The target is an integron-associated effector binding protein from Pseudomonadota: MTLPRSLISAGFFSWLDSALSQPIPARTEAFHFNLYEGADSVHVQLVGTEAFLPGANPSTDYWPSAETFSTGEDIFEVPFTVAGPDWRAWLKTLIDLVNSYIADGSKSGILRSRMGVGIGFVDGDMHVLWHRDAA

The starting design is a minibinder of 78 residues: NKRWYFVFHQLVRQFKQLSNAFAAKGDEEAAELADYYIEEIRDILDDLPDYSDEELEELKAEFSGKIKLLEAEFRRLQ

Computed backbone of the complex, before any changes:
Amino acid sequence: MTLPRSLISAGFFSWLDSALSQPIPARTEAFHFNLYEGADSVHVQLVGTEAFLPGANPSTDYWPSAETFSTGEDIFEVPFTVAGPDWRAWLKTLIDLVNSYIADGSKSGILRSRMGVGIGFVDGDMHVLWHRDAA
Amino acid sequence: NKRWYFVFHQLVRQFKQLSNAFAAKGDEEAAELADYYIEEIRDILDDLPDYSDEELEELKAEFSGKIKLLEAEFRRLQ
């Protein structure tokens, strides 16, 4: 069964609302969406991190990273039939989903309450979606 | 099993962070070793359904140990 993209988007918003309802430690400097391939879907994990260095080498923003919280094994799945045929399409699909949440999500204020929001595959580069103090 | 995909991808994430950290310090040998472990884990992920839970627990423990050794080495460079 193939779910339409609109149902995946609604599911993502619901999952992220729930993920952002957990206690978020005050020392959390940034949020990051870890992406990785599952058997038939892209898996999405949300973590909080103690460091955020916008404009720096993306790999050093998280090293040595102490995660302040994590959604752990409660991940969100985007089936390949929705995410697209390859990792570039998967990344674009997830960037678009997170950007739509930042714009319209019920708890987007929590994401914007710290220094930044990043996304990337666990074996790839970080992409900064939002950061504080663009002035 | 979604749990095991999560576990091994978390190990990949940790090795990737180490690889980048060592490269930033100019220790290309340690960075390449971390990259080598990433490739070994990718091979495991490709065949994940073929492993028993016991085999995967052992592999998890092995890679977790390798992470701790690299973390200790990186801290020595600080």

The site spans target strands carrying Asn34, Tyr36, Gln45 and Glu77, together with nearby loops. These loops supply the aromatic Tyr62 and Trp63, the nonpolar Val122, and the acidic Glu67, Glu73 and Asp123. All structures and outcomes here come from computational prediction and scoring of the interface, not from measurement. Each variant makes one swap in the best design so far, called the reference, and is compared with it.

## Variant 1: H9N

What happens when H9N replaces a histidine in the binder's first helix with the smaller asparagine?

Result: H9N is predicted to boost binding greatly. Binder His9 rests against target Tyr36 and hydrogen bonds to the backbone of target Glu37. Asn9 gives up that bond, keeps Tyr36 and adds contact with target Val122, so the compact amide may fit better between these two side chains. H9N is carried forward in the new reference.

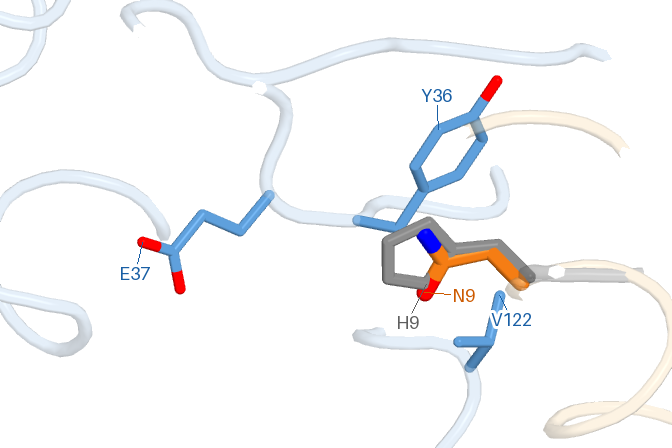
H9N is shown with the old side chain in gray, the new one in orange, and target Tyr36, Glu37 and Val122 in blue. Each close-up shows one of several predicted models, with close polar atoms joined by dashes; the text goes by what most predictions agree on, which may be fewer bonds.

## Variant 2: R3L

How does R3L, which puts leucine near the start of the first helix, fare?

Result: Predicted binding is much weaker. Binder Arg3 only grazes target Glu73, yet with Leu3 the binder cannot be placed reliably. A polar side chain may be needed beside this acidic loop even when direct contact is light.

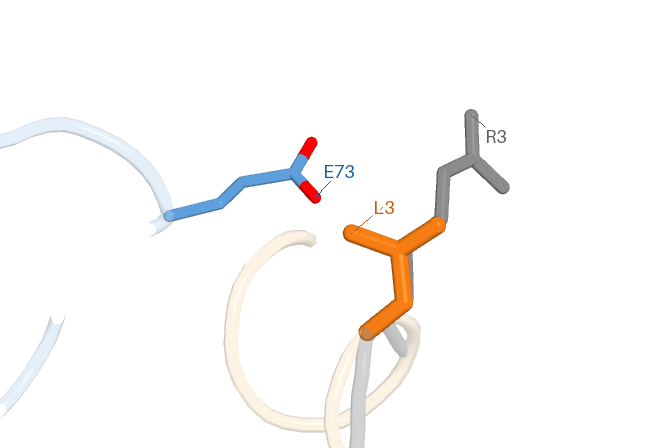
R3L is overlaid on the reference pose beside target Glu73.

## Variant 3: E71W

What follows when E71W puts tryptophan in the binder's third helix?

Result: The variant is far inferior by the score. Binder Glu71 has no consistent target contact in the reference, and Trp71 leaves the binding arrangement uncertain. No lost contact explains this, although the large ring may be hard to accommodate.

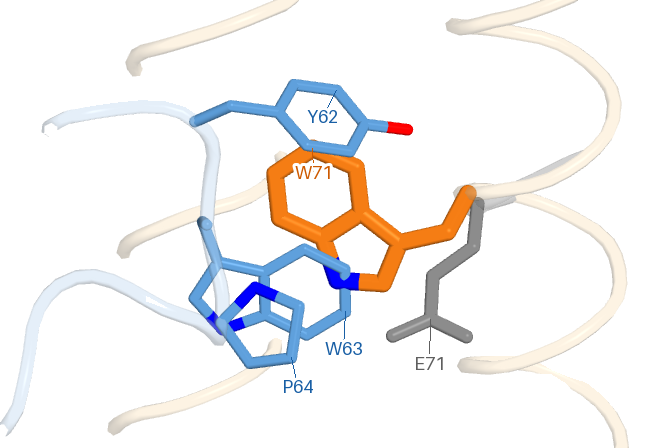
E71W is overlaid on the reference pose with target Tyr62, Trp63 and Pro64.

## Variant 4: Q14L

How does the design respond to Q14L, a polar-to-nonpolar swap in the first helix?

Result: Q14L is computed to be strongly unfavorable. Binder Gln14 has no steady partner on the target, whereas Leu14 lies against target Pro64 and Ser65. The binder shifts, however, and its Lys16 loses contact with target Asp123. The new packing appears to come at the expense of the wider fit.

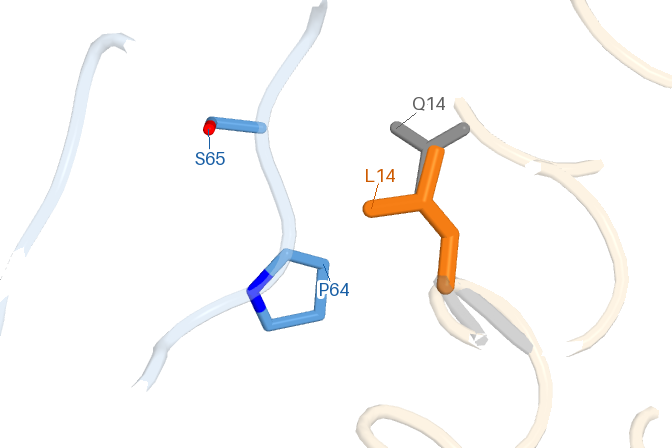
Q14L is shown near target Pro64 and Ser65, with the old binder overlaid on the new pose.

## Variant 5: V12E

What is the effect of V12E, which introduces a negative charge into the first helix?

Result: V12E is predicted to diminish binding sharply. Binder Val12 nestles against target Val122 and Asp123, while Glu12 yields no dependable model of the complex. A carboxylate probably suits neither neighbor, since one is nonpolar and the other is also negative.

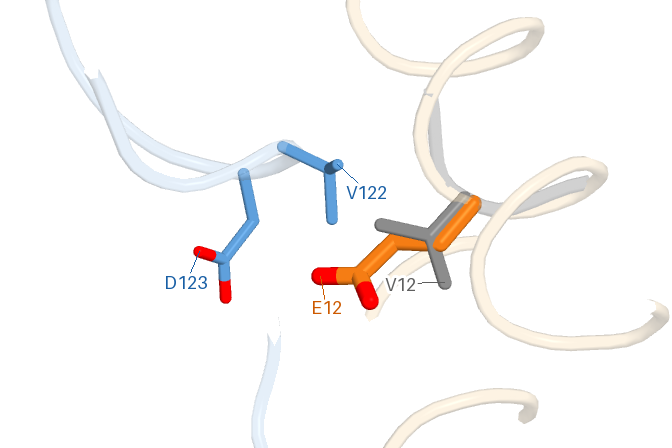
V12E is overlaid on the reference pose beside target Val122 and Asp123.

## Variant 6: E71D

What happens when E71D shortens an acidic side chain in the third helix by one carbon?

Result: Predicted binding is about the same, and the reference keeps Glu71. Binder Asp71 forms a hydrogen bond to target Tyr62 where glutamate has no lasting contact. An added hydrogen bond need not bring a gain, perhaps because both partners must give up bonds to water.

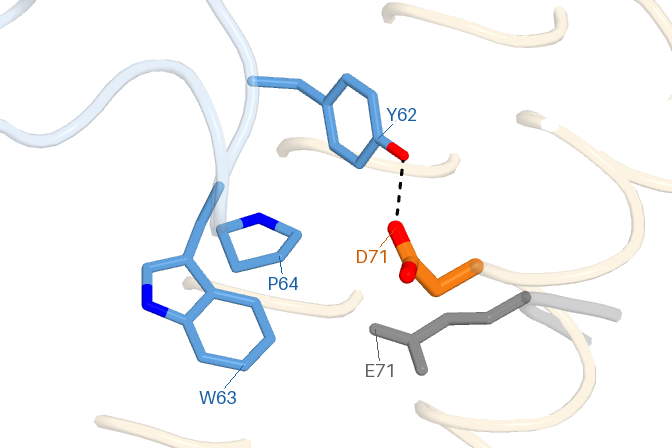
E71D is shown with target Tyr62, Trp63 and Pro64.

## Variant 7: Q14E

How does Q14E, which adds charge to the first helix with little change in shape, compare?

Result: Q14E is far inferior by the score. Unlike binder Gln14, Glu14 brushes target Pro64 and Ser65, and the binder settles in a different position. Since size hardly changes, the cause may be the loss of the amide or the added charge near an acidic surface.

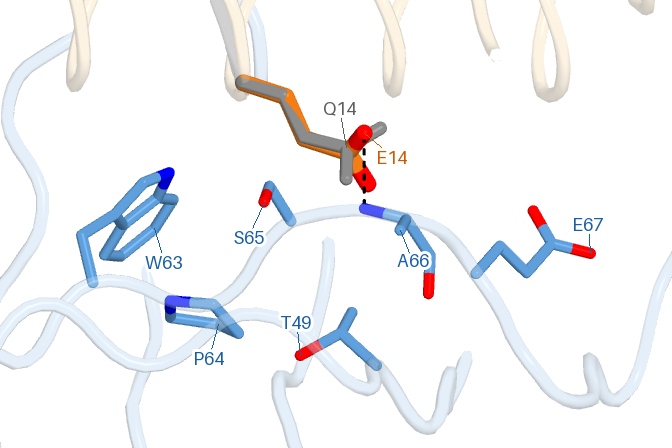
Q14E is shown near target Trp63, Pro64, Ser65 and Glu67, with the old binder overlaid on the new pose.

## Variant 8: Q10F

What does Q10F do by placing an aromatic ring in the first helix?

Result: The swap is computed to be highly unfavorable. Binder Gln10 hydrogen bonds to target Gln45 in the reference, and with Phe10 no trustworthy placement emerges. Phenylalanine is bulkier and cannot make that bond, and either difference could matter.

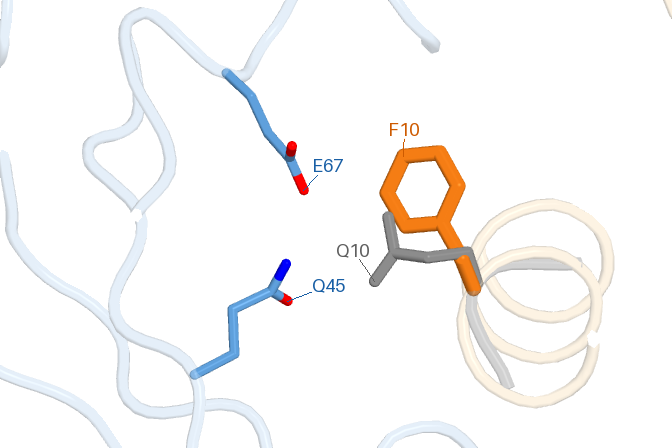
Q10F is overlaid on the reference pose with target Gln45 and Glu67.

## Variant 9: Q14V

What comes of Q14V, which puts a small, branched side chain in the first helix?

Result: Predicted binding is far weaker. With Val14, the binder's position on the target is unresolved. Binder Gln14 has no regular target contact to lose, so the contacts leave this outcome unexplained.

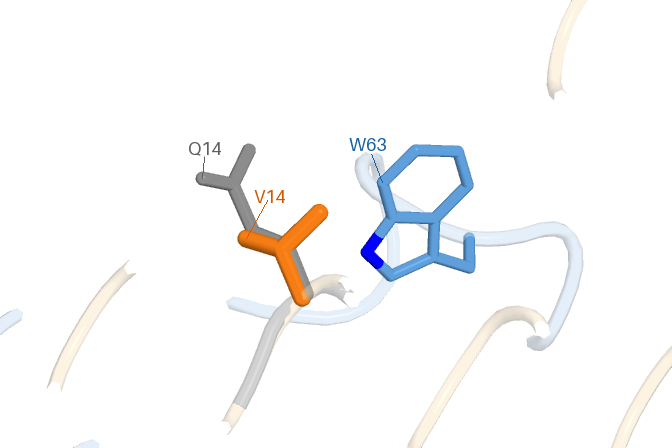
Q14V is overlaid on the reference pose near target Trp63.

## Variant 10: Q10H

How does Q10H, which exchanges a first-helix amide for a polar ring, fare?

Result: Q10H is predicted to diminish binding greatly. It removes the binder glutamine that bonds to target Gln45, and the complex is no longer modelled with confidence. Histidine can form hydrogen bonds, so this result and Q10F together suggest that glutamine's reach and flexibility matter beyond polarity alone.

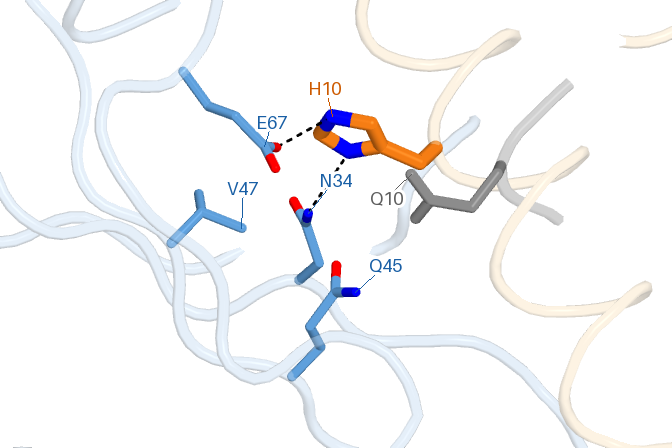
Q10H is shown with target Asn34, Gln45, Val47 and Glu67.

## Variant 11: F74H

What happens when F74H makes a ring in the third helix smaller and more polar?

Result: The variant is roughly level by the score, so Phe74 stays. In the reference, binder Phe74 leans on target Tyr62, while His74 finds no consistent partner. That aromatic contact seems to contribute little.

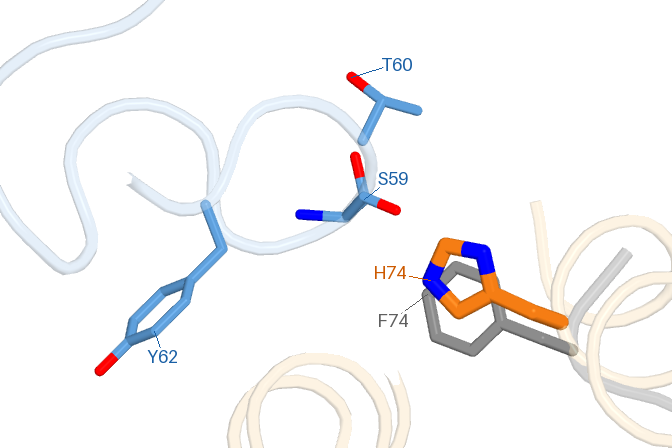
F74H is shown with target Ser59, Thr60 and Tyr62.

## Variant 12: R3H

What is the effect of R3H, which puts histidine near the start of the first helix?

Result: Predicted binding is stronger. Where binder Arg3 only skims target Glu73, His3 sits against it and forms a hydrogen bond. The shorter polar ring seems to meet this carboxylate better than arginine does, with a bond that leucine cannot offer.

Elsewhere, binder Arg13 gains packing against target Glu67, while binder Lys2 and Phe6 lose their packing against target Glu77 and Tyr36, respectively. The gain may therefore reflect several adjustments. R3H joins H9N in the new reference.

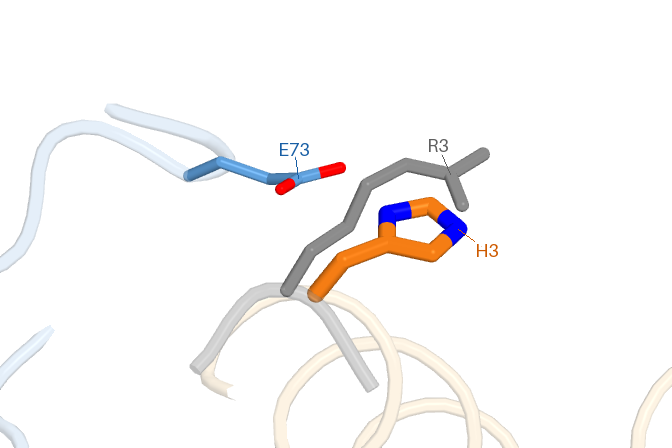
R3H is shown beside target Glu73.

## Variant 13: R13G

What follows when R13G removes a side chain from the middle of the first helix?

Result: R13G is computed to be very unfavorable. Binder Arg13 hydrogen bonds to target Asn34, forms a salt bridge with target Glu67, and lies against both as well as target Val122. Gly13 offers none of this, and no reliable complex emerges. Glycine may also loosen the helix.

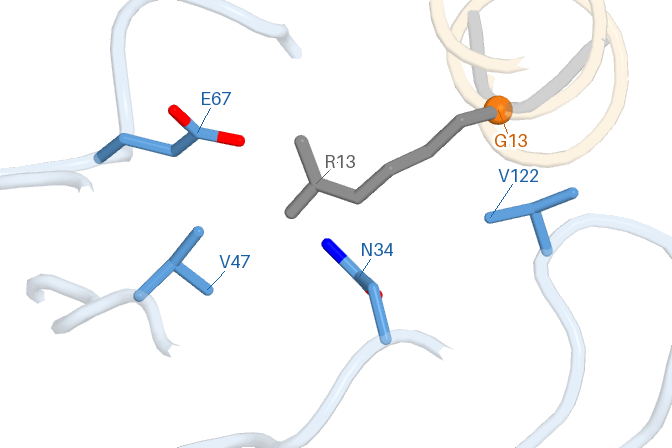
R13G is overlaid on the reference pose with target Asn34, Val47, Glu67 and Val122.

## Variant 14: F6Q

How does the design respond when F6Q trades a first-helix ring for an amide?

Result: The variant is far inferior by the score. Binder Phe6 covers target Gly72 and Glu73, whereas Gln6 leaves the binder without a convincing placement. Glycine exposes the loop backbone, which a flat ring probably covers better than a flexible polar chain.

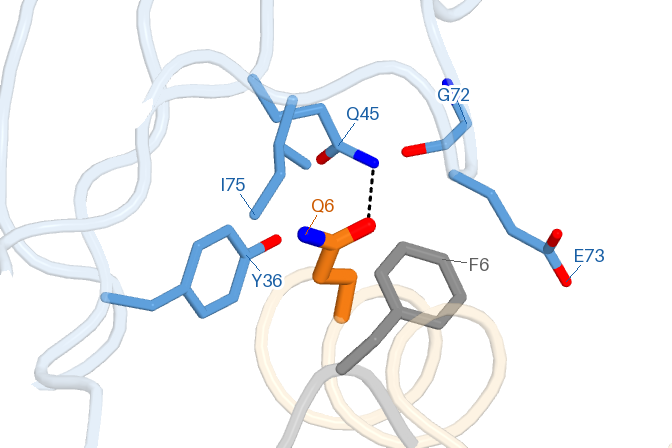
F6Q is shown with target Tyr36, Gln45, Gly72, Glu73 and Ile75.

## Variant 15: D53V

What does D53V, an acidic-to-nonpolar swap in the third helix, do?

Result: Predicted binding is essentially unchanged, and the swap is not kept. Neither Asp53 nor Val53 of the binder makes steady contact with the target, consistent with a position away from the interface.

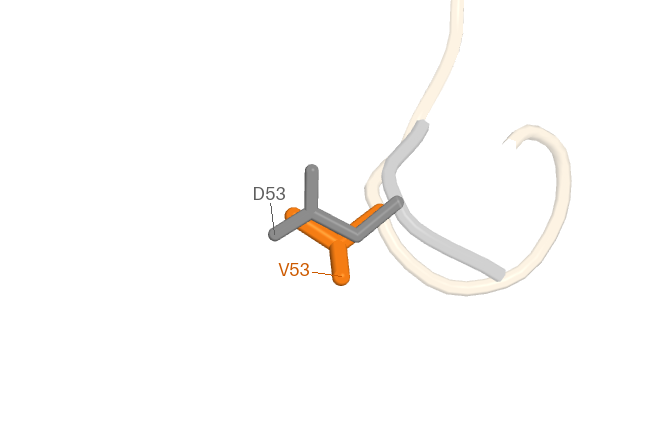
D53V is shown with no target residue close enough to draw.

## Variant 16: Q14I

How does Q14I, which puts isoleucine in the first helix, compare with the reference?

Result: Q14I is predicted to diminish binding severely. Binder Gln14 again lacks a steady target contact, yet Ile14 gives no well-defined complex. Leucine, glutamate and valine also fare poorly, so neither branching nor hydrophobicity alone accounts for the pattern. The neutral amide may help preserve the binding arrangement, though the contacts do not show how.

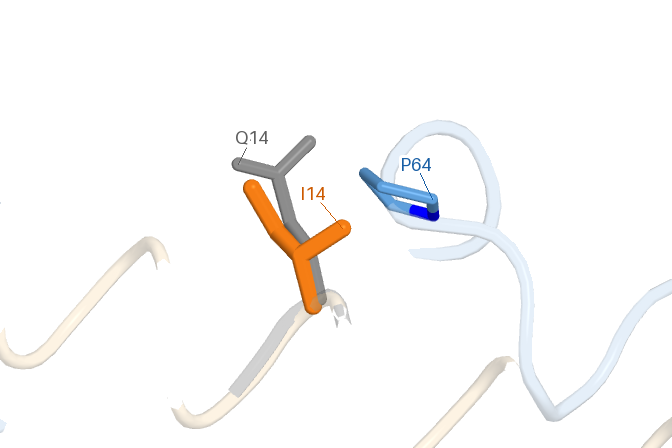
Q14I is overlaid on the reference pose near target Pro64.

## What the target wants from a binder

The best design carries H9N and R3H and is far superior to the start by the score: NKHWYFVFNQLVRQFKQLSNAFAAKGDEEAAELADYYIEEIRDILDDLPDYSDEELEELKAEFSGKIKLLEAEFRRLQ

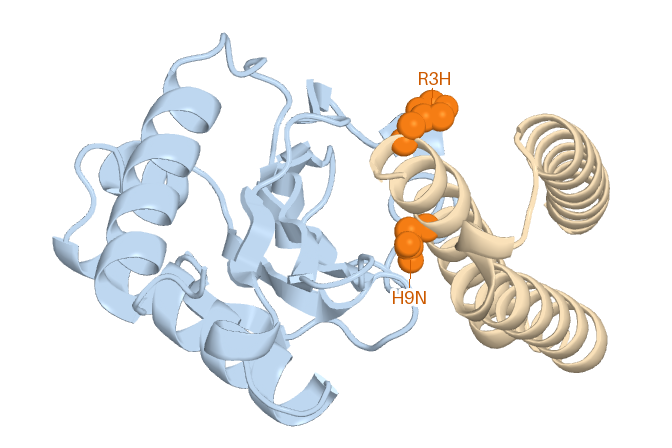
The whole final complex shows the target in pale blue, the binder in pale orange, and the side chains changed by H9N and R3H as orange spheres.

This confidently predicted interface rests mainly on the binder's first helix. The predictions favor a compact amide at binder position 9, against target Tyr36 and Val122, and a hydrogen-bonding histidine at position 3, beside target Glu73. They also favor keeping an aromatic ring at position 6 over target Gly72 and Glu73, a small nonpolar side chain at position 12 against target Val122 and Asp123, and arginine at position 13 to engage target Asn34 and Glu67. Glutamine is preferred to every replacement tried at binder positions 10 and 14, although neither has a steady target contact in the final model.

Around this core, binder Lys2 and Arg42 form salt bridges with target Glu77 and Asp123, respectively, and binder Tyr5, Lys16, Gln17 and Leu18 add packing, but no swap tests their importance. Binder Glu71 and Phe74 touch target Trp63 in the final model, and the earlier swaps E71D and F74H make little predicted difference.

The predictions argue against leucine at binder position 3, glutamine at 6, rings at 10, negative charge at 12 or 14, glycine at 13, aliphatic side chains at 14 and tryptophan at 71. They also caution against judging a swap by its new contacts alone, since those contacts can accompany a shift that costs others.